Engineer: The surface I want to cover is a helix on the target together with the loops beside it, including the tail that ends the chain. The target is UreE from Sphingobacterium, a urease accessory protein, which may be shown as only one domain.
Target sequence: MIFIEKLPQDLVVQQNEVDFLELEWYEVNRTYLKRKTVLGVPVKIQWTEKLTLQDGQVIYQDEGVSIRIRIKECLCILLTSDSIHTIGKFCYDVGNRHLPIFQVSDQRIAVSYDARLFQALKEKYEDQVVLEEMKLLPNTALKAFGNFI
The binder is a 77-residue minibinder of three helices, and it is the first baseline.
Starting binder sequence: SREELREEFRDFIRRAGSRFRENNVPESLVPLFLLQALGAQYGRSPRGEDLVDFFLELFEDNPDELKALIREALERR
What touches what?

Analyst: Binder helix 2 lies in the middle, near the target's Ile87 to Asn96 and the loops around Leu99 and Leu142. Helix 1 reaches toward the target's tail near Phe145, and helix 3 covers the start of the target helix, around Ile84, His85 and Lys89. All of this, outcomes included, is a structure prediction model's opinion of the interface; nothing here is measured in a lab.

Engineer: Can you tell me whether histidine in place of Phe12, on helix 1, plus phenylalanine in place of Gly48, at helix 3, improves or worsens predicted binding?

Analyst: Worsens it, by prediction, so the baseline stays. Phe12 only grazes the target's Phe145, and Gly48 only grazes Tyr92. With both changes, the model finds no placement it trusts for either residue. Histidine is more polar than phenylalanine and Phe48 is far bulkier than glycine, so either could plausibly hurt; the pair can't say which.

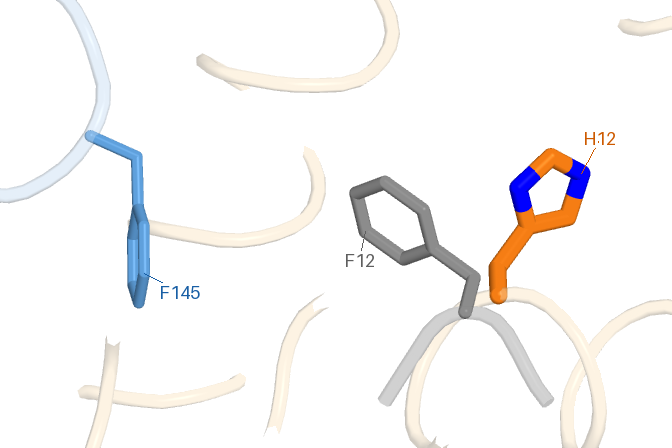
Histidine in place of Phe12, near the target's Phe145, with the old side chain gray, the new one orange and the target's residue blue. In every panel, a dashed line is a polar contact in that particular model; some don't hold up in repeat predictions, and the text doesn't count them.

Engineer: Would the design with histidine in place of Gly39, on helix 2, and glutamine in place of Glu60, on helix 3, be a stronger or a weaker candidate?

Analyst: Much weaker, the model predicts, and the baseline is unchanged. Gly39 hydrogen-bonds through its backbone to the target's Asn96, while Glu60 rests against His85. Neither contact survives in a reliable pose. Histidine probably brings too much bulk to a close approach, though the loss of Glu60's charge may matter too.

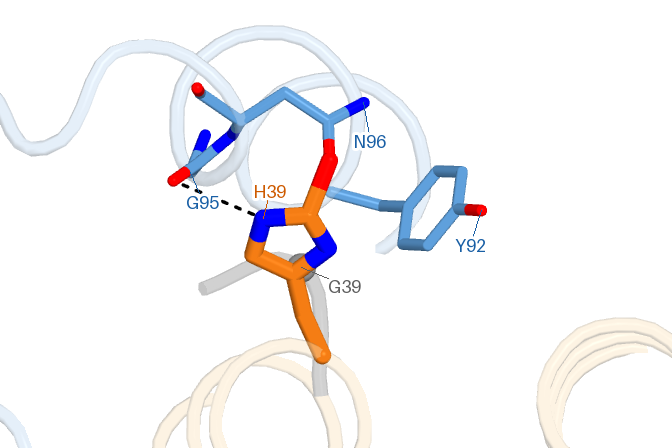
Histidine in place of Gly39, with the target's Tyr92, Gly95 and Asn96.

Engineer: If glutamate in place of Leu35, on helix 2, and valine in place of Phe59, on helix 3, were the only differences from the baseline, would predicted binding remain the same?

Analyst: No, it would drop sharply, so neither change is kept. Leu35 sits on the target's Gly88 and Phe59 on Ile84; after the changes, neither position is placed with confidence. A likely reason is that a charge replaces a greasy side chain at 35 while 59 loses size, but the two effects can't be separated.

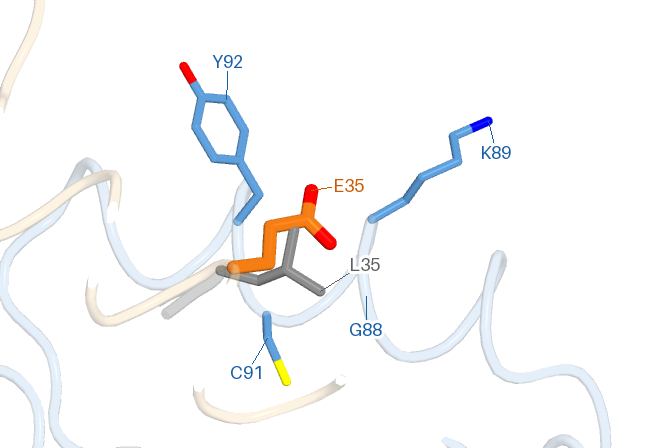
Glutamate in place of Leu35, with the target's Gly88, Lys89, Cys91 and Tyr92.

Engineer: Should I expect a predicted boost from methionine in place of Gly48 and glutamate in place of Leu56, both on helix 3?

Analyst: No, expect a large predicted decline; the baseline holds. Leu56 lies against the target's His85 and Lys89, and Gly48 sits lightly by Tyr92. The new pair leaves both positions without a dependable pose. Glu56 has a charge opposite to Lys89's, yet that evidently doesn't rescue the design, perhaps because leucine's greasy contact is lost.

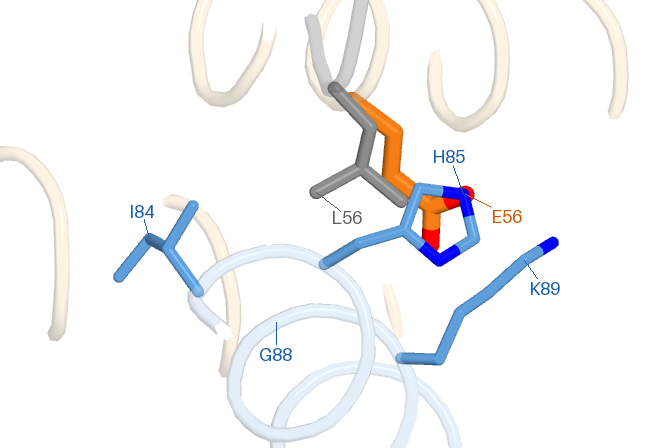
Glutamate in place of Leu56, laid onto the earlier design's pose, with the target's Ile84, His85, Gly88 and Lys89.

Engineer: I'm thinking about alanine in place of Leu35, with nothing else altered. Worth it?

Analyst: Probably, yes: a large gain in binding is predicted, and this design becomes the baseline. Ala35 still touches the target's Gly88, as leucine does. The smaller side chain may simply fit better there. Elsewhere, Glu60 now also reaches Ile84, while Glu49 comes near Asp93, a like charge that shouldn't help. As a lone change, this one earns the credit.

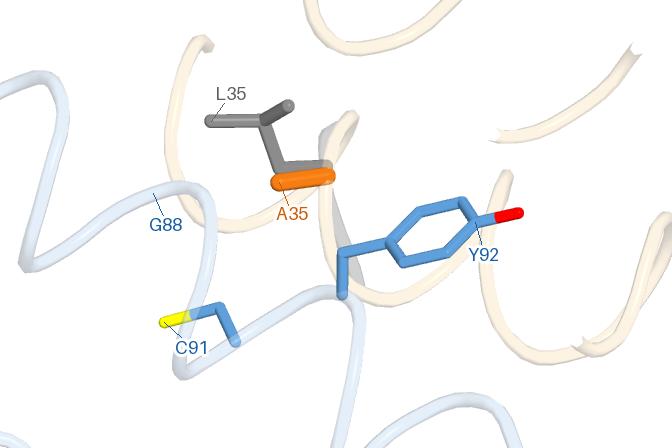
Alanine in place of Leu35, with the target's Gly88, Cys91 and Tyr92.

Engineer: Is the design with arginine in place of Leu29, on helix 2, and leucine in place of Val52, on helix 3, predicted to be the better binder?

Analyst: Yes, predicted better, and it is the new baseline. Leu29 touches only the target's Leu142; Arg29 keeps that contact, adds Thr140 and hydrogen-bonds to the backbone of Asn139. Leu52 keeps Val52's contact with Tyr92 and adds Lys89. Glu49 loses its salt bridge with Lys89, but also its closeness to Asp93. Longer side chains probably reach more of the target, though the credit is shared.

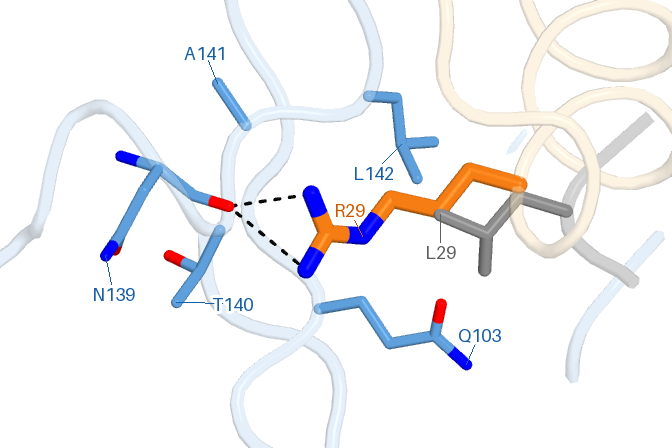
Arginine in place of Leu29, with the target's Gln103, Asn139, Thr140, Ala141 and Leu142.

Engineer: Can you tell me whether lysine in place of Asn23, on helix 1, and aspartate in place of Ala35 improves or worsens predicted binding?

Analyst: Worsens it, and by a lot, in the model's view. The baseline keeps Asn23, which lightly meets the target's Ala144, and Ala35, which sits on Gly88. Neither replacement gets a pose worth trusting. A charge at 35, beside a glycine, is a plausible culprit, but Lys23 isn't cleared.

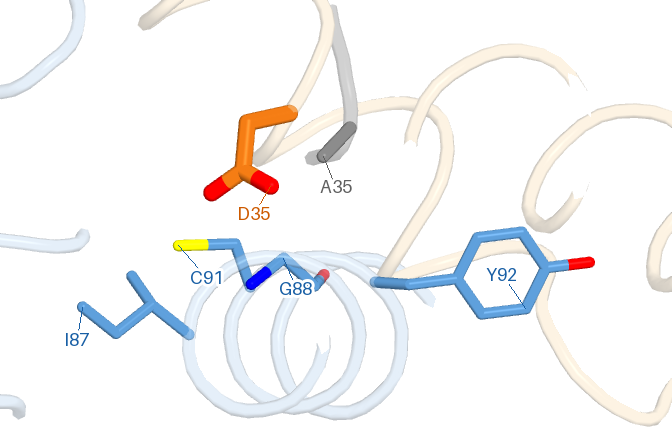
Aspartate in place of Ala35, laid onto the earlier design's pose, with the target's Ile87, Gly88, Cys91 and Tyr92.

Engineer: Would glutamine in place of Asn23 and aspartate in place of Arg44, in the loop after helix 2, make a stronger or a weaker candidate?

Analyst: Stronger, by prediction, and both changes carry forward. Gln23 hydrogen-bonds to the backbone of the target's Lys143, where Asn23 makes only light contact with Ala144. Asp44 hydrogen-bonds to Asn96, which Arg44 merely brushes. In exchange, Gly39 and Gly43 lose their backbone hydrogen bonds to Asn96. The new polar contacts probably outweigh that, but the pair shares the credit.

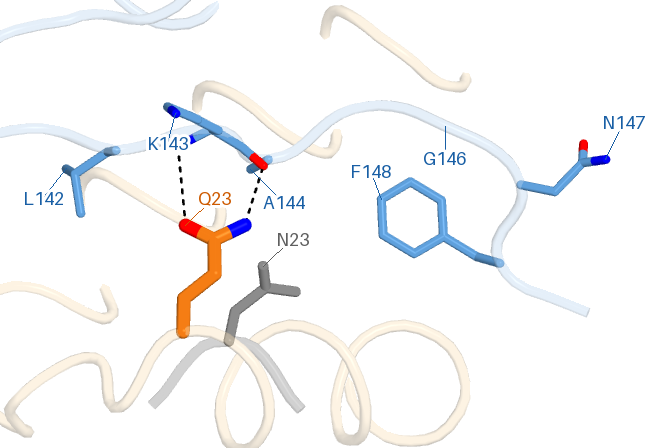
Glutamine in place of Asn23, with the target's Leu142, Lys143, Ala144, Gly146, Asn147 and Phe148.

Engineer: If valine in place of Ala35 and histidine in place of Gly48 were the only differences from the baseline, would predicted binding remain the same?

Analyst: No, it would fall a long way, so the baseline stands. Val35 actually touches more of the target, adding Cys91 and Tyr92 to Gly88, and His48 stays as lightly placed by Tyr92 as glycine. Meanwhile Arg19 loses its hydrogen bond to the backbone of Phe145. Perhaps the extra bulk shifts the binder, but the pair leaves that open.

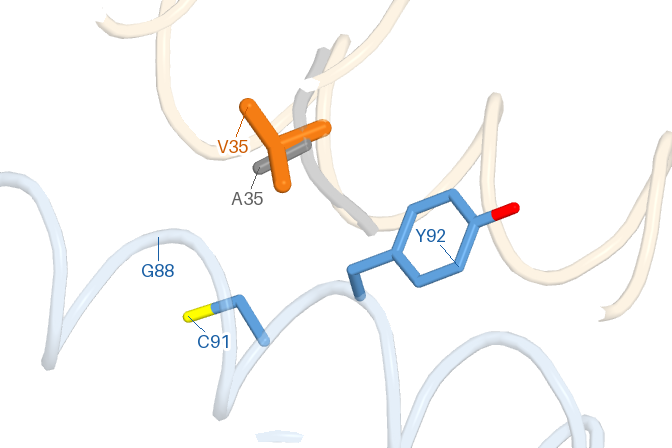
Valine in place of Ala35, with the target's Gly88, Cys91 and Tyr92.

Engineer: Should I expect a predicted boost from asparagine in place of Ala16, on helix 1, and leucine in place of Phe59?

Analyst: No, expect about the same predicted binding; the baseline is kept. Asn16 gives up Ala16's contact with the target's Phe148, and Arg19 lets go of the tail as well. Leu59 still covers Ile84, as phenylalanine does, plausibly because both are large and greasy.

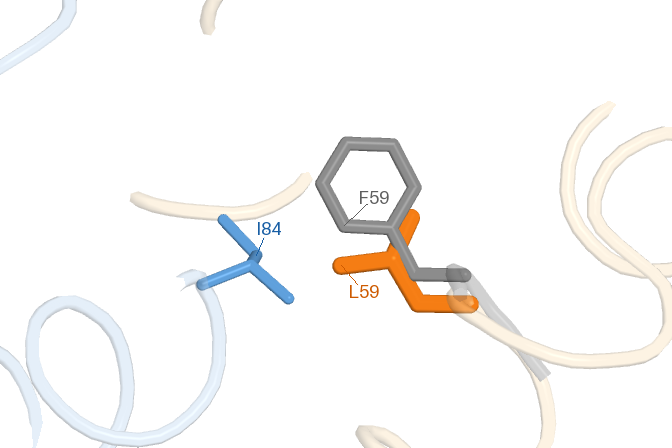
Leucine in place of Phe59, with the target's Ile84.

Engineer: I'm considering isoleucine in place of Arg19, on helix 1, with leucine in place of Gly48. Worth it?

Analyst: Probably not; binding is predicted to fall heavily, and the baseline remains. Ile19 keeps Arg19's contact with the target's Phe148 but can't make its hydrogen bond to the backbone of Phe145, having no polar group to offer. Gln23 also loses its bond to Lys143. Leu48 still only skims Tyr92, and its share of the blame is unknown.

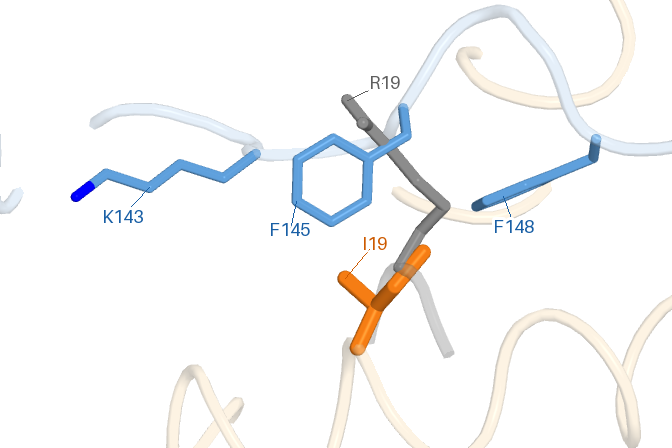
Isoleucine in place of Arg19, with the target's Lys143, Phe145 and Phe148.

Engineer: Is the design with asparagine in place of Gln41, near the end of helix 2, predicted to be the better binder?

Analyst: No, predicted comparable, so the baseline doesn't move. Gln41 has only a light touch on the target's Phe148. Asn41 hydrogen-bonds to the backbones of Gly146 and Phe148 and also rests on Phe148 and Ile149. The contacts look richer, and they don't explain why no gain follows.

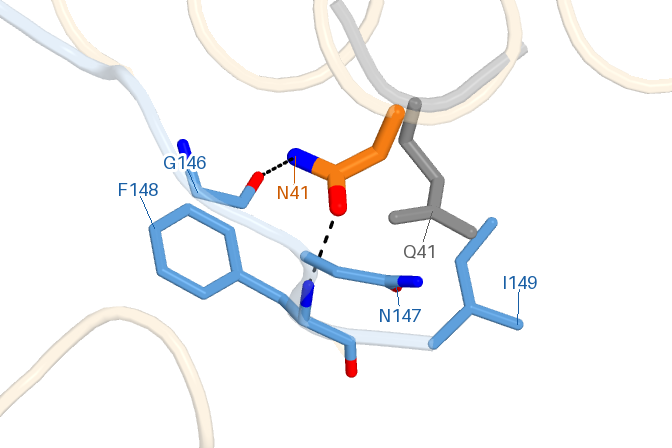
Asparagine in place of Gln41, with the target's Gly146, Asn147, Phe148 and Ile149.

Engineer: Can you tell me whether arginine in place of Glu7, on helix 1, and tryptophan in place of Phe59 improves or worsens predicted binding?

Analyst: Improves it, according to the model, and this design takes over as the baseline. Position 7 has no steady contact with the target before or after. Trp59 stays on Ile84, and Glu60 regains His85, while Leu32 gives up Ile87. A larger aromatic surface at 59 may help, but Arg7 can't be ruled out.

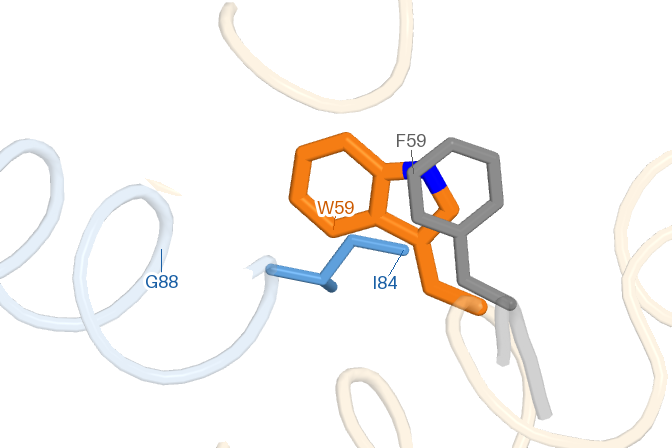
Tryptophan in place of Phe59, with the target's Ile84 and Gly88.

Engineer: Would lysine in place of Gln23 and alanine in place of Gly39 make a stronger or a weaker candidate?

Analyst: Much weaker, by prediction; the baseline keeps Gln23 and Gly39. Lys23 still lies against the target's Lys143 but loses the hydrogen bond to its backbone, and two like charges now sit close. Ala39 presses more fully on Tyr92, Gly95 and Asn96. Either change could be responsible.

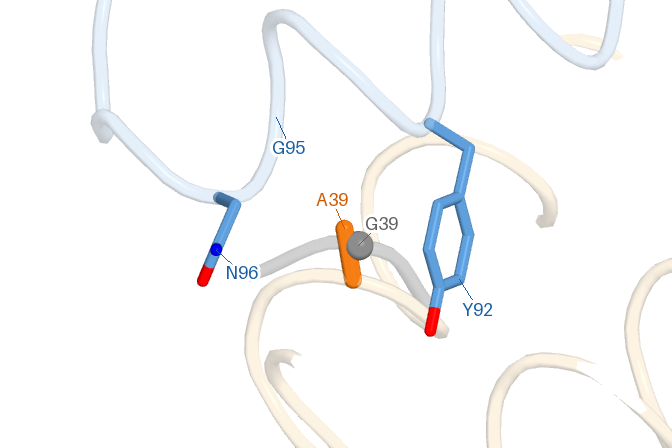
Alanine in place of Gly39, with the target's Tyr92, Gly95 and Asn96.

Engineer: If histidine in place of Gly39 and threonine in place of Gly43, in the loop after helix 2, were the only differences from the baseline, would predicted binding remain the same?

Analyst: No, it would decrease greatly, and the baseline stays put. His39 gains a hydrogen bond to the backbone of the target's Tyr92, but Thr43 loses the one that Gly43's own backbone makes to that residue. Contacts on the tail also go, from Ala16, Arg19 and Gln23. Added bulk probably disturbs the fit, with the blame shared.

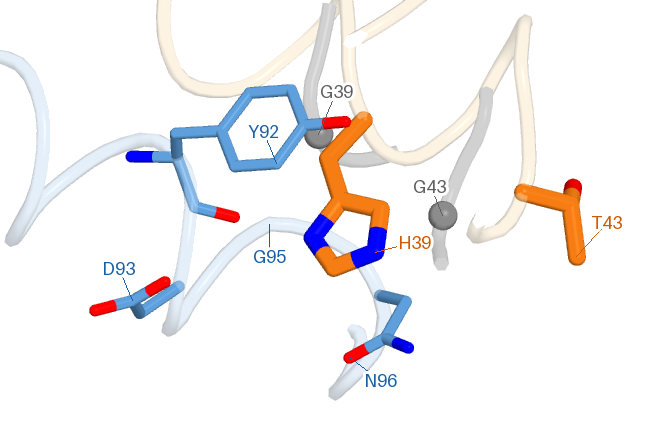
Histidine in place of Gly39 and threonine in place of Gly43, with the target's Tyr92, Asp93, Gly95 and Asn96.

Engineer: Should I expect a predicted boost from asparagine in place of Arg15, on helix 1, and glycine in place of Ala37, on helix 2?

Analyst: No, expect no real change in predicted binding, and no new baseline. Asn15 loses Arg15's contact with the target's Ile149, and Gly37 trades Phe148 for a faint touch on Ala144. Arg19 and Gln36 pick up Phe145, which may compensate.

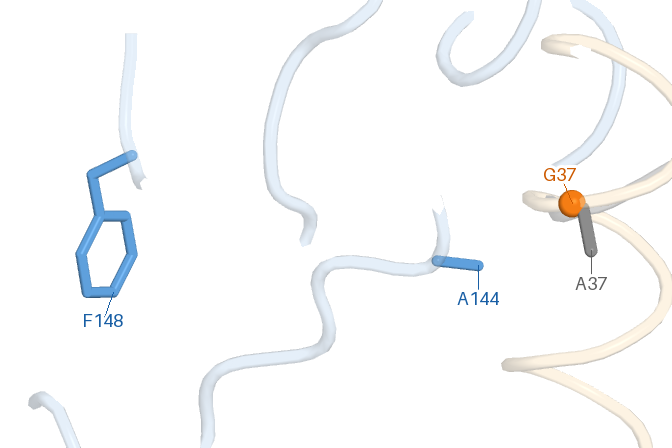
Glycine in place of Ala37, with the target's Ala144 and Phe148.

Engineer: What about phenylalanine in place of Gly39, on its own? Worth it?

Analyst: Probably not; a steep fall in binding is predicted, and the baseline survives. Phe39 packs against the target's Tyr92, Gly95 and Asn96, which Gly39 only skims. Yet Arg19 and Gln23 lose their hydrogen bonds to the backbones of Phe145 and Lys143. The large ring probably forces a poorer fit, and here no second change shares the blame.

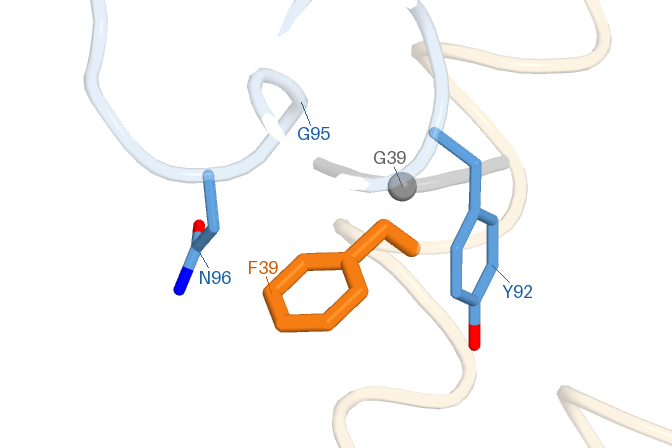
Phenylalanine in place of Gly39, with the target's Tyr92, Gly95 and Asn96.

Engineer: Is the design with glutamate in place of Ala16 and phenylalanine in place of Leu32, on helix 2, predicted to be the better binder?

Analyst: No, predicted comparable, so the baseline is retained. Glu16 loses the target's Phe148. Phe32 leaves Leu142 but keeps Gln103 and reaches Ile87, Cys91, Asp106 and Ile109. That greasy gain may be offset by weaker hold on the tail, where Arg19 again loses its hydrogen bond.

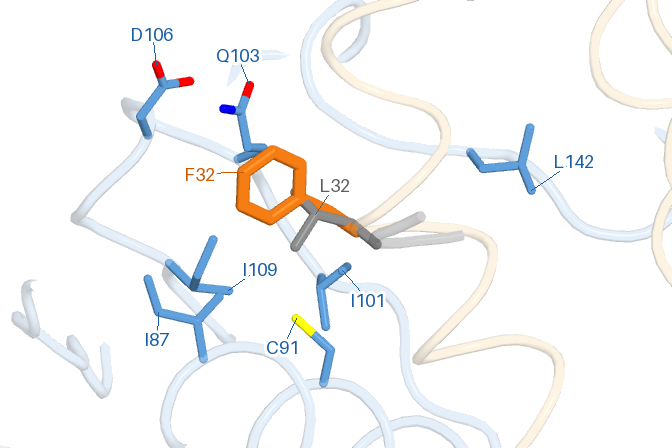
Phenylalanine in place of Leu32, with the target's Ile87, Cys91, Ile101, Gln103, Asp106, Ile109 and Leu142.

Engineer: So which design is the overall best?

Analyst: The one with Trp59 and Arg7, which also carries Gln23, Arg29, Ala35, Asp44 and Leu52. It is predicted to be far better than the start, with a confidently modelled interface.
Final binder sequence: SREELRREFRDFIRRAGSRFREQNVPESRVPLFLAQALGAQYGDSPRGEDLLDFFLELWEDNPDELKALIREALERR

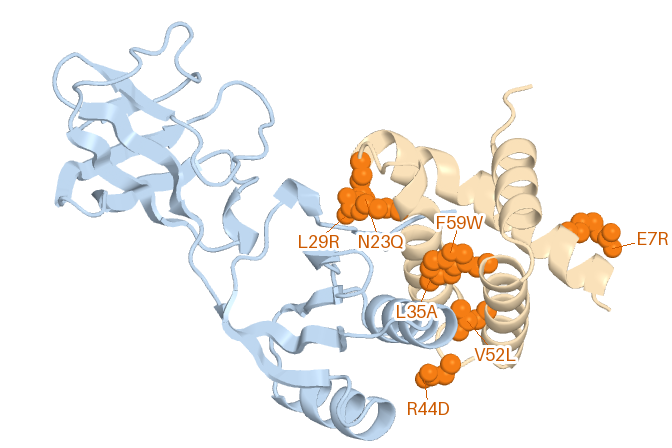
The whole final complex, target pale blue and binder pale orange, with the side chains that differ from the start shown as orange spheres.

Engineer: What does this target want from a binder?

Analyst: The predictions favor a close-fitting helix 2. Position 35 wants a small side chain: alanine alone clearly beats leucine, and valine, glutamate and aspartate appear only in pairs that fall. Position 39 wants glycine: phenylalanine fails alone, and alanine and histidine fail in company. Around these, Leu32 and Gln36 hold the loops, and phenylalanine seems tolerable at 32.

On helix 3, the predictions favor large greasy side chains facing Ile84, His85 and Lys89: leucine at 52 and 56, and tryptophan at 59, where leucine roughly matches phenylalanine. Gly48 is best left alone, since every replacement sits in a losing pair, though none is tested singly.

Toward the tail and nearby loops, polar side chains that reach the target's backbone look useful: Gln23, Arg29 and probably Arg19, although designs can lose Arg19's hydrogen bond and still hold level. Lysine at 23 is a doubtful choice. Positions 15, 16, 37 and 41 appear forgiving.

Above all, avoid bulk at 39, and bulk or acidic charge at 35. And don't count contacts as gains in themselves: Phe39 and Asn41 both add them, and neither is predicted to bind better.